Mutating a helical minibinder against a pentapeptide repeat protein

A loop tryptophan stands out at one end of this site on a pentapeptide repeat-containing protein from Cyanophyceae. From there the surface runs across glycine-rich turns to a phenylalanine. An 84-residue minibinder lays two helices along it.

Target sequence: MSGKDFSRANLGGVDLSQADLSGANLSQADLWGANLSQANLAEANLTGADLLGANLIGADLTKATLSGANLHGAQLKDAKLTGVDLNDVDLSNTFISGAIMPDGTLHH

Starting binder: SEEEMEEELSILRKIFRNLNLIVVDIMLEIYDALKEEVEKEGGENVEEKIEEVEDFVLYIKNKIISPLRKIHKELIELIIEAHQ

Computed backbone of the complex, before any changes:
Amino acid sequence: MSGKDFSRANLGGVDLSQADLSGANLSQADLWGANLSQANLAEANLTGADLLGANLIGADLTKATLSGANLHGAQLKDAKLTGVDLNDVDLSNTFISGAIMPDGTLHH
Amino acid sequence: SEEEMEEELSILRKIFRNLNLIVVDIMLEIYDALKEEVEKEGGENVEEKIEEVEDFVLYIKNKIISPLRKIHKELIELIIEAHQ
Repeated sequence: MSGKDFSRANLGGVDLSQADLSGANLSQADLWGANLSQANLAEANLTGADLLGANLIGADLTKATLSGANLHGAQLKDAKLTGVDLNDVDLSNTFISGAIMPDGTLHH
Repeated sequence: SEEEMEEELSILRKIFRNLNLIVVDIMLEIYDALKEEVEKEGGENVEEKIEEVEDFVLYIKNKIISPLRKIHKELIELIIEAHQ
């Protein structure tokens, strides 16, 4: 699945735990309620993706693009966000304890 | 017909997204209420206790969502079979 084009795909509620999605194009994909726990999303394009309530616990999002993504209720506990630009990403309703933040520091 | 099948699958996706939103919003309200109680109590290890609340809430959310994923998949299969 690495590097594959899933732009605008209907992947709501799909179990993708531990999947290799590195470099995948998931822009504007429906991923609400998906299980992405421990998935490799390094360098993936998640621009505008719908991640409502998605399980991203322990996922590797190193250098992923999250601009415009819907993360309402998303579970980012222990996720790796190294190198991600979070400037236009709303994290106010996310579960993010233990994540490695863009600068490499641990979120409390 | 294929058009009827696709319309039914589209409706099903909307229903299950709405169910996910309802569960998420309920769990966020429970998290906020329990976090507030921990903060009002105060004392040592407030941050640790808040992480325990988060872990509890996420555990419960996933116990609700996992069966919903299975039901969604089964209903997709039934719709497809009904249009064969």

The binder's first helix and the far end of its second meet target Trp32, while side chains from both helices gather around target Phe95. All structures and binding effects here are calculated estimates that only experiments could confirm. Each mutant is made from and compared with the working design, the best sequence so far, and every mutation is in the binder.

1. L58F changes a second-helix leucine that rests against target Gln75 and Phe95. Predicted affinity is about the same, and the working design stays. The new ring keeps both partners, although a few other contacts lapse, including that of binder Val57 with target Phe95. The position seems to accept a larger hydrophobic group without profiting from it.

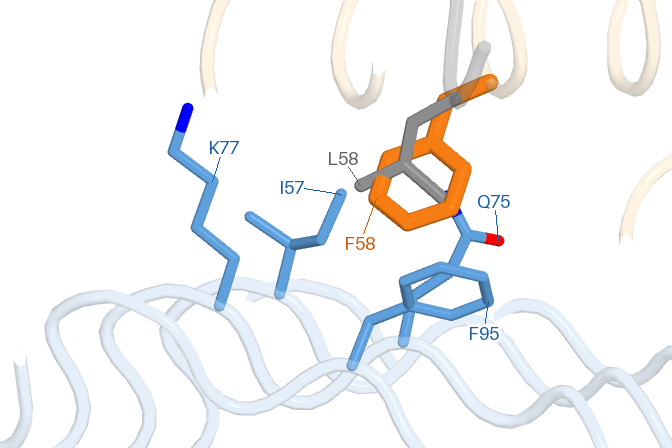
L58F beside target Gln75 and Phe95, with the old side chain gray, the new one orange and target residues blue. In every panel, a dashed line is a polar contact in that particular model; some don't hold up in repeat predictions, and the text doesn't count them.

2. F16R replaces a first-helix phenylalanine lying against target Trp32. The mutant ranks worse and is dropped. Arginine still reaches the tryptophan, but binder Arg69 loses touch with target Gly13 and Asn35. A flexible, charged chain is probably a less suitable partner for this indole than an aromatic ring.

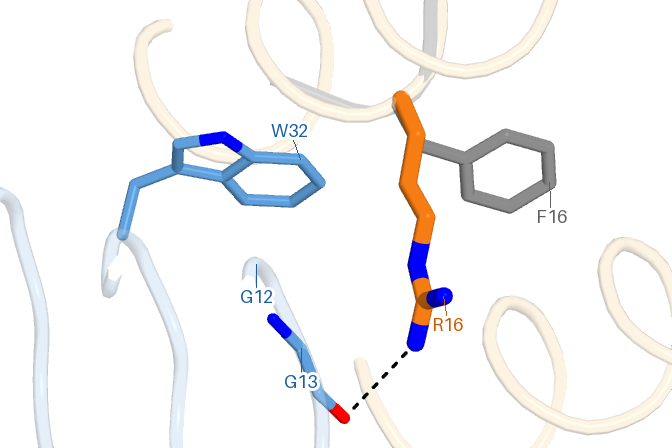
F16R with target Gly12, Gly13 and Trp32.

3. E54Y and H72S both alter the second helix. Glu54 touches target Phe95 and hydrogen bonds to target Ser97, while the binder's His72 leans on target Trp32. The result is a far poorer predicted binder. Tyr54 contacts target Lys77, Phe95 and Ser97, hydrogen bonding to the Phe95 backbone instead, and Ser72 makes no lasting contact. Either the lost Ser97 bond or the reduced cover on Trp32 could be responsible.

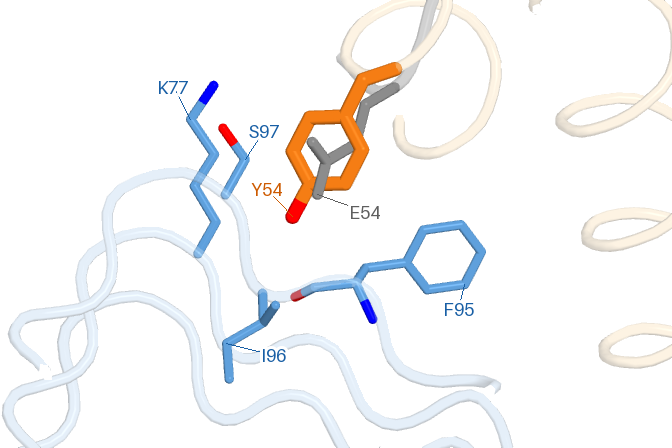
E54Y with target Lys77, Phe95 and Ser97.

4. R17E comes with K61R. Arg17 lies across target Trp32 and Leu52 and forms a salt bridge with target Asp50; Lys61 touches target Gln75 and hydrogen bonds to the backbone of target Gly53. The pair is far inferior by the score, and the binder cannot be placed reliably. Putting an acid opposite Asp50 is a plausible cause, though Arg61 may contribute.

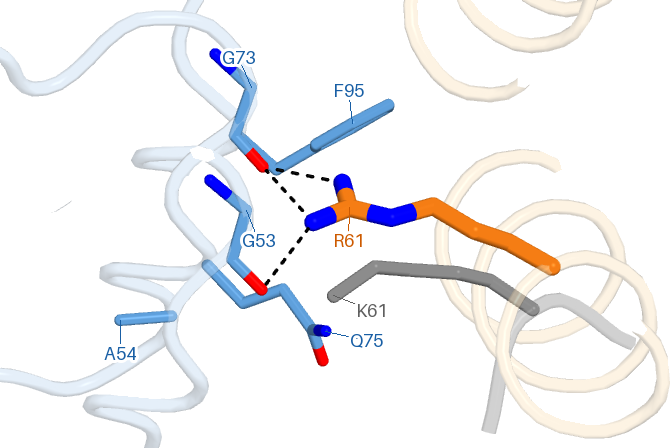
K61R near target Gly53, Gly73 and Gln75.

5. R13L and L28R change the first helix, where Arg13 touches target Asn10 and Leu28 sits against target Asn93 and Phe95. Predicted affinity is much lower, with no trustworthy model of the complex. A charge in the hydrophobic cluster around Phe95 could be costly, but its effect cannot be separated from the loss of Arg13.

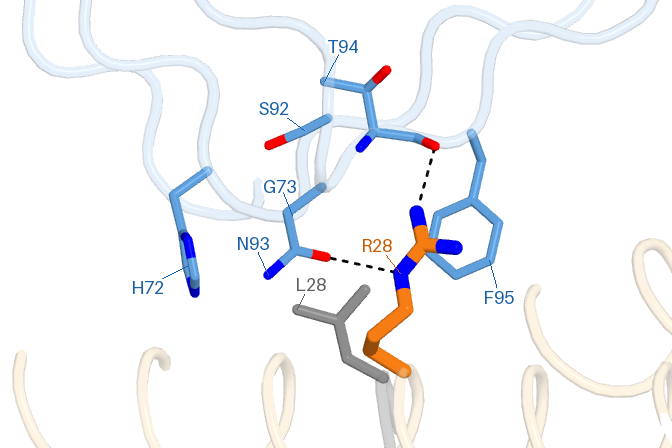
L28R near target His72, Asn93 and Phe95.

6. E51P and N62P put prolines in the second helix. Glu51 only grazes target Ser97, whereas Asn62 hydrogen bonds to target Gln75. This mutant ranks far worse and has no dependable binding geometry. Proline lacks the amide hydrogen needed within a helix, so the likely problem is a distorted scaffold.

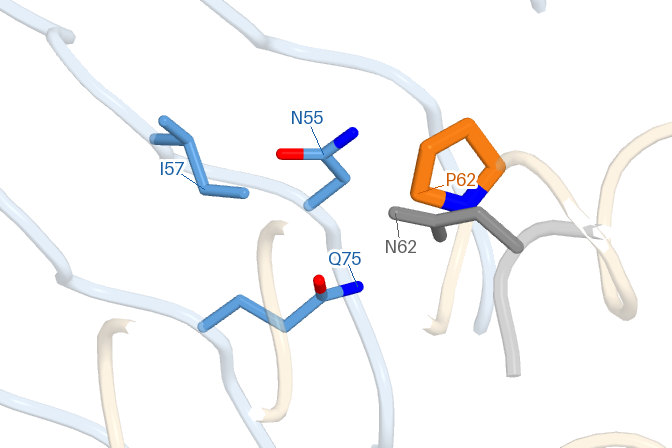
N62P, overlaid on the earlier design's pose, near target Asn55, Ile57 and Gln75.

7. R17I and K61Q replace the arginine that pairs with target Asp50 and the lysine that bonds to the target Gly53 backbone. Predicted affinity falls sharply. Ile17 hardly reaches target Trp32, Asp50 or Leu52, and Gln61 bonds to the backbone of target Gly73 instead. New salt bridges elsewhere do not compensate. Arginine's length and charge look valuable at 17, although both mutants that remove it also change position 61.

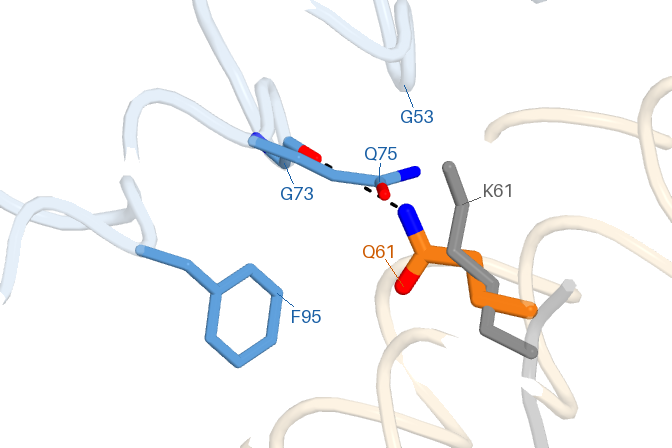
K61Q with target Gly53, Gly73 and Gln75.

8. L58R acts alone on the leucine next to target Gln75 and Phe95. The mutant is a much poorer predicted binder. Arg58 keeps Gln75 but loses Phe95, and the salt bridge from binder Asp55 to target Lys77 disappears. Since phenylalanine is tolerated here, the trouble is probably a positive charge in a greasy spot close to Lys77.

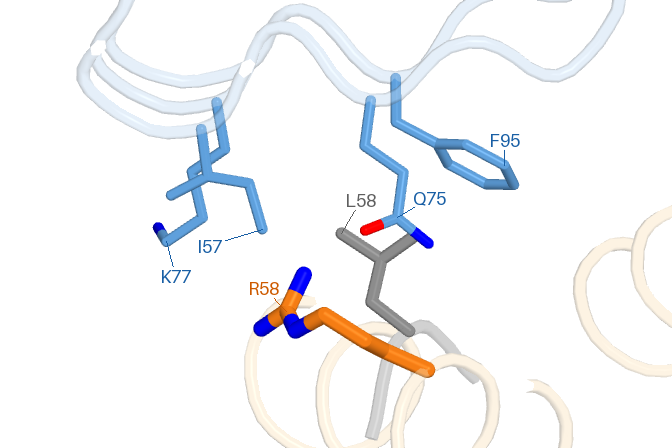
L58R with target Gln75, Lys77 and Phe95.

9. R13W and L28F introduce aromatic rings where arginine touches target Asn10 and leucine touches target Asn93 and Phe95. By the score, the combination is far inferior. Yet both residues reach more of the target: Trp13 adds Gly12, Asp30 and Trp32, and Phe28 adds Gly73 and Thr94. The contacts do not explain the result, and they show that broader coverage need not mean a better fit.

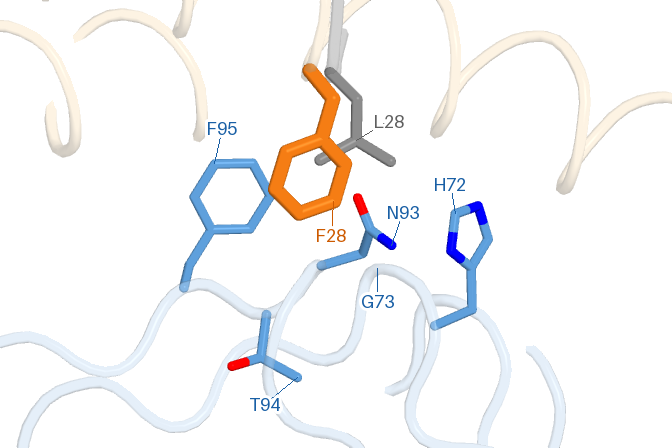
L28F with target Gly73, Asn93, Thr94 and Phe95.

10. V24A and Y31F trim two first-helix residues, the valine against target His72 and the tyrosine against target Phe95. This mutant is a better predicted binder and becomes the working design. Ala24 just brushes target Gly73, and Phe31 keeps the Phe95 contact. Binder Leu28 now reaches target His72, and binder Glu54 gains a bond to the target Ser97 backbone. Less bulk at 24 may let the helices settle, or the ring at 31 may fit better without its hydroxyl; neither mutation is tested alone.

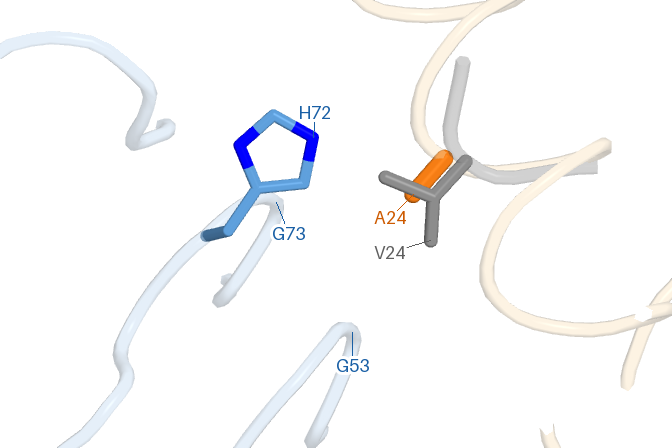
V24A with target Gly53, His72 and Gly73.

11. E47K and E54H remove two second-helix acids. Glu47 touches target His108, and Glu54 lies against target Phe95 while hydrogen bonding to target Ser97 and the backbone of Ile96 and Ser97. The mutant ranks much worse, and its position on the target is uncertain. Histidine, like tyrosine earlier, may be unable to reproduce the carboxylate's bonds, but a second mutation again confounds the reading.

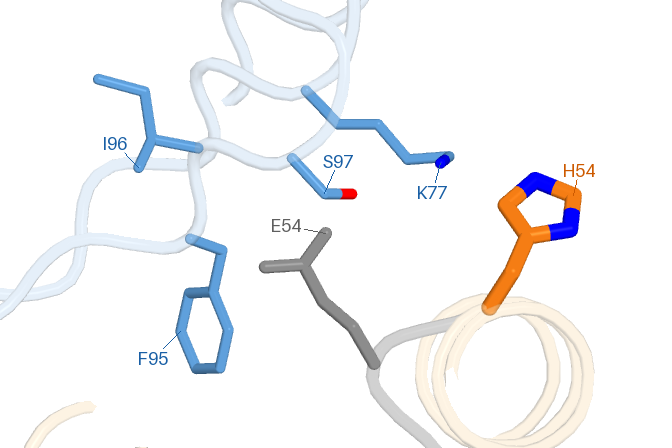
E54H, overlaid on the earlier design's pose, near target Phe95, Ile96 and Ser97.

12. N20F changes a first-helix asparagine that borders target Trp32. Predicted affinity hardly moves, so Asn20 stays. Phe20 keeps the tryptophan contact and extends to target Gly13 and Gly33. There is evidently room for a ring, but perhaps little to gain beside an indole that is already well covered.

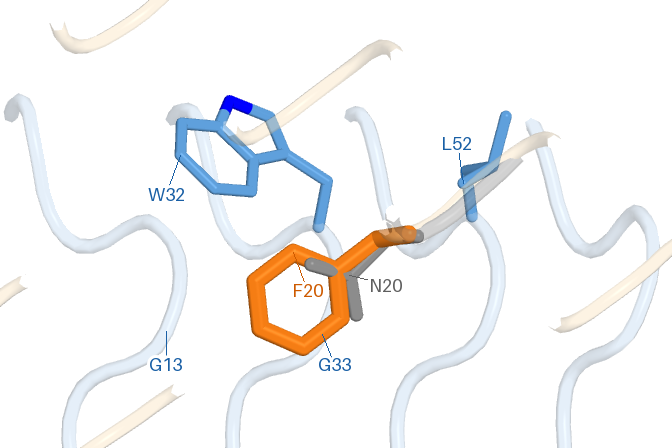
N20F with target Gly13, Trp32 and Gly33.

13. D25N neutralizes the first-helix aspartate that hydrogen bonds to target His72. The mutant ranks level with the working design and is not kept. Asparagine makes the bond too, suggesting that this contact does not depend on charge.

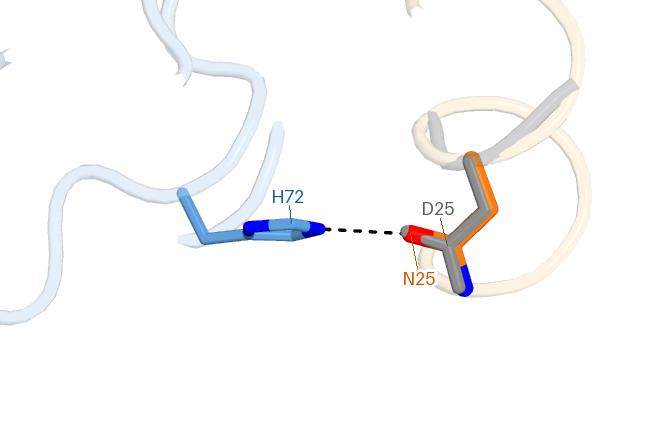
D25N with target His72.

14. A24L enlarges the alanine that skims target Gly73. Predicted affinity is far lower. Leu24 presses against target Leu52, Gly53 and Gly73, while binder Lys61 loses its bond to the Gly53 backbone and binder Leu58 loses target Lys77. Glycine turns offer backbone with little room for a guest side chain, so leucine probably wedges the surfaces apart.

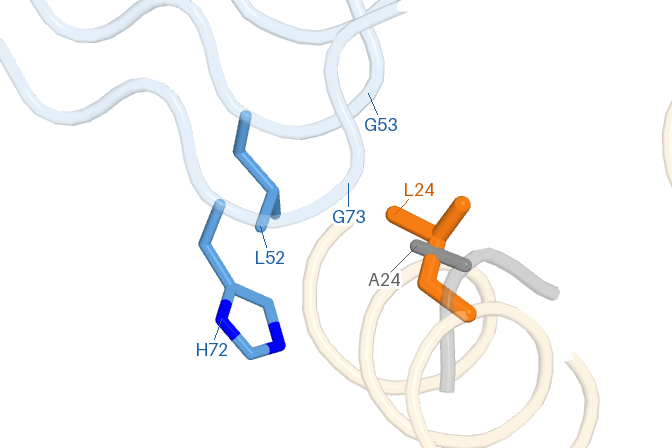
A24L with target Leu52, Gly53 and Gly73.

15. D25N returns with D32N. Binder Asp25 bonds to target His72, while binder Asp32 has no regular partner on the target. The score shows no real difference, and both aspartates remain. Asn25 again holds the hydrogen bond and Asn32 stays out of the interface, so neither charge appears important.

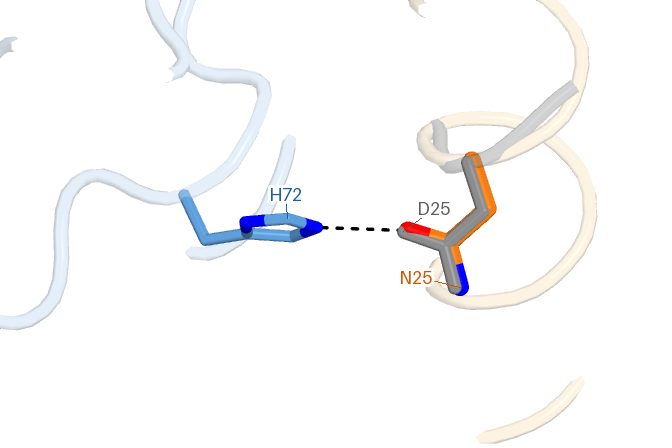
D25N, from the double mutant, with target His72.

16. K61M replaces the lysine that now touches target Gln75 and hydrogen bonds to the backbone of target Gly53 and Gly73. The mutant is superior by the score and takes over as the working design. Methionine gives up those bonds, keeps Gln75 and reaches target Phe95, while binder Asp55 adds close contact to its salt bridge with target Lys77. Extending the hydrophobic cluster is probably worth more than the bonds of a charged group that must shed water to make them.

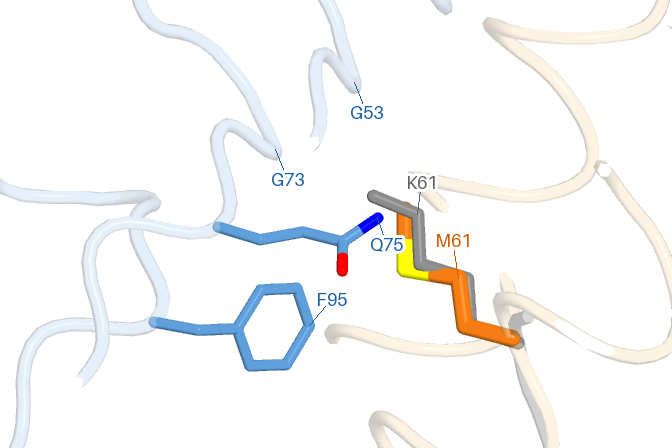
K61M with target Gly53, Gly73, Gln75 and Phe95.

17. A24R and D55R place arginines at the alanine facing target Gly73 and the aspartate paired with target Lys77. The mutant ranks far worse, and no convincing complex emerges. Either could be at fault: Arg24 brings bulk where leucine fared badly, and Arg55 would turn an attraction into a repulsion.

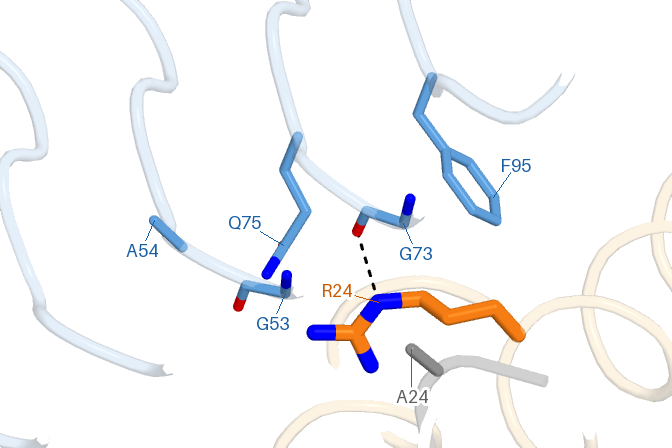
A24R near target Gly53, Gly73 and Gln75.

18. M27L and F31L change a first-helix methionine in glancing contact with target Phe95 and the phenylalanine resting against that same ring. This is a far poorer predicted binder, and the working design stands. Both leucines keep similar contacts, but binder Glu54 loses Phe95 and binder Arg13 leaves target Asn10 and Trp32. The loss of ring-to-ring packing or the branching at 27 may shift the binder.

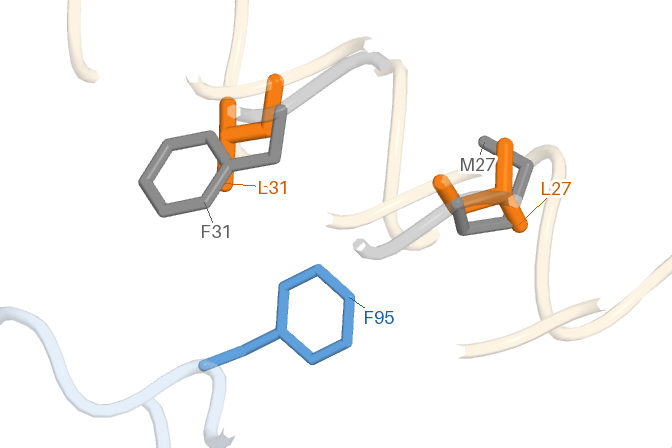
F31L and M27L with target Phe95.

The best design is mutant 16, which carries V24A, Y31F and K61M. It ranks far better than the start, and its interface is predicted with confidence.

Final binder: SEEEMEEELSILRKIFRNLNLIVADIMLEIFDALKEEVEKEGGENVEEKIEEVEDFVLYIMNKIISPLRKIHKELIELIIEAHQ

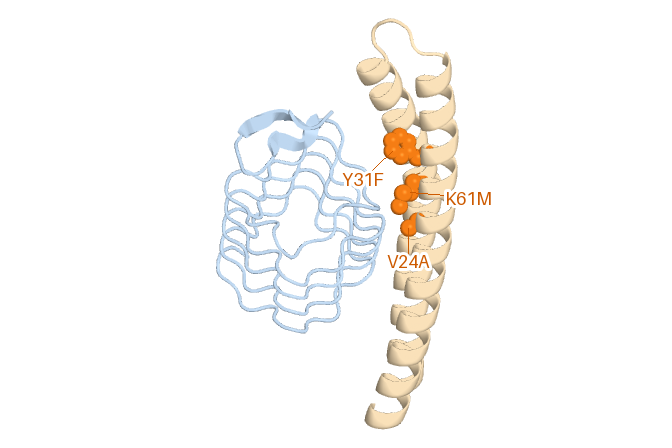
The final complex, with the target pale blue, the binder pale orange and side chains that differ from the start as orange spheres.

The predictions favor a binder that covers both of the target's aromatic landmarks. Around target Phe95 they favor uncharged, hydrophobic side chains: Leu28, Phe31, Val57, leucine or phenylalanine at 58, and methionine over lysine at 61. Around target Trp32 they favor an aromatic ring at 16, supported by binder Arg13, Arg17, Asn20 and His72. Between these patches, position 24 does best small, where it faces the target's glycine turns.

Polar partners complete the modelled interface: binder Arg17 with target Asp50, Glu54 with target Ser97 and its neighboring backbone, Asp55 with target Lys77, and Asn62 with target Gln75. The case for keeping these comes only from double mutants. Either aspartate or asparagine at 25 serves target His72. The predictions argue against bulk at 24, arginine at 16 or 58, prolines within the second helix, and enlarging side chains merely to touch more of the target.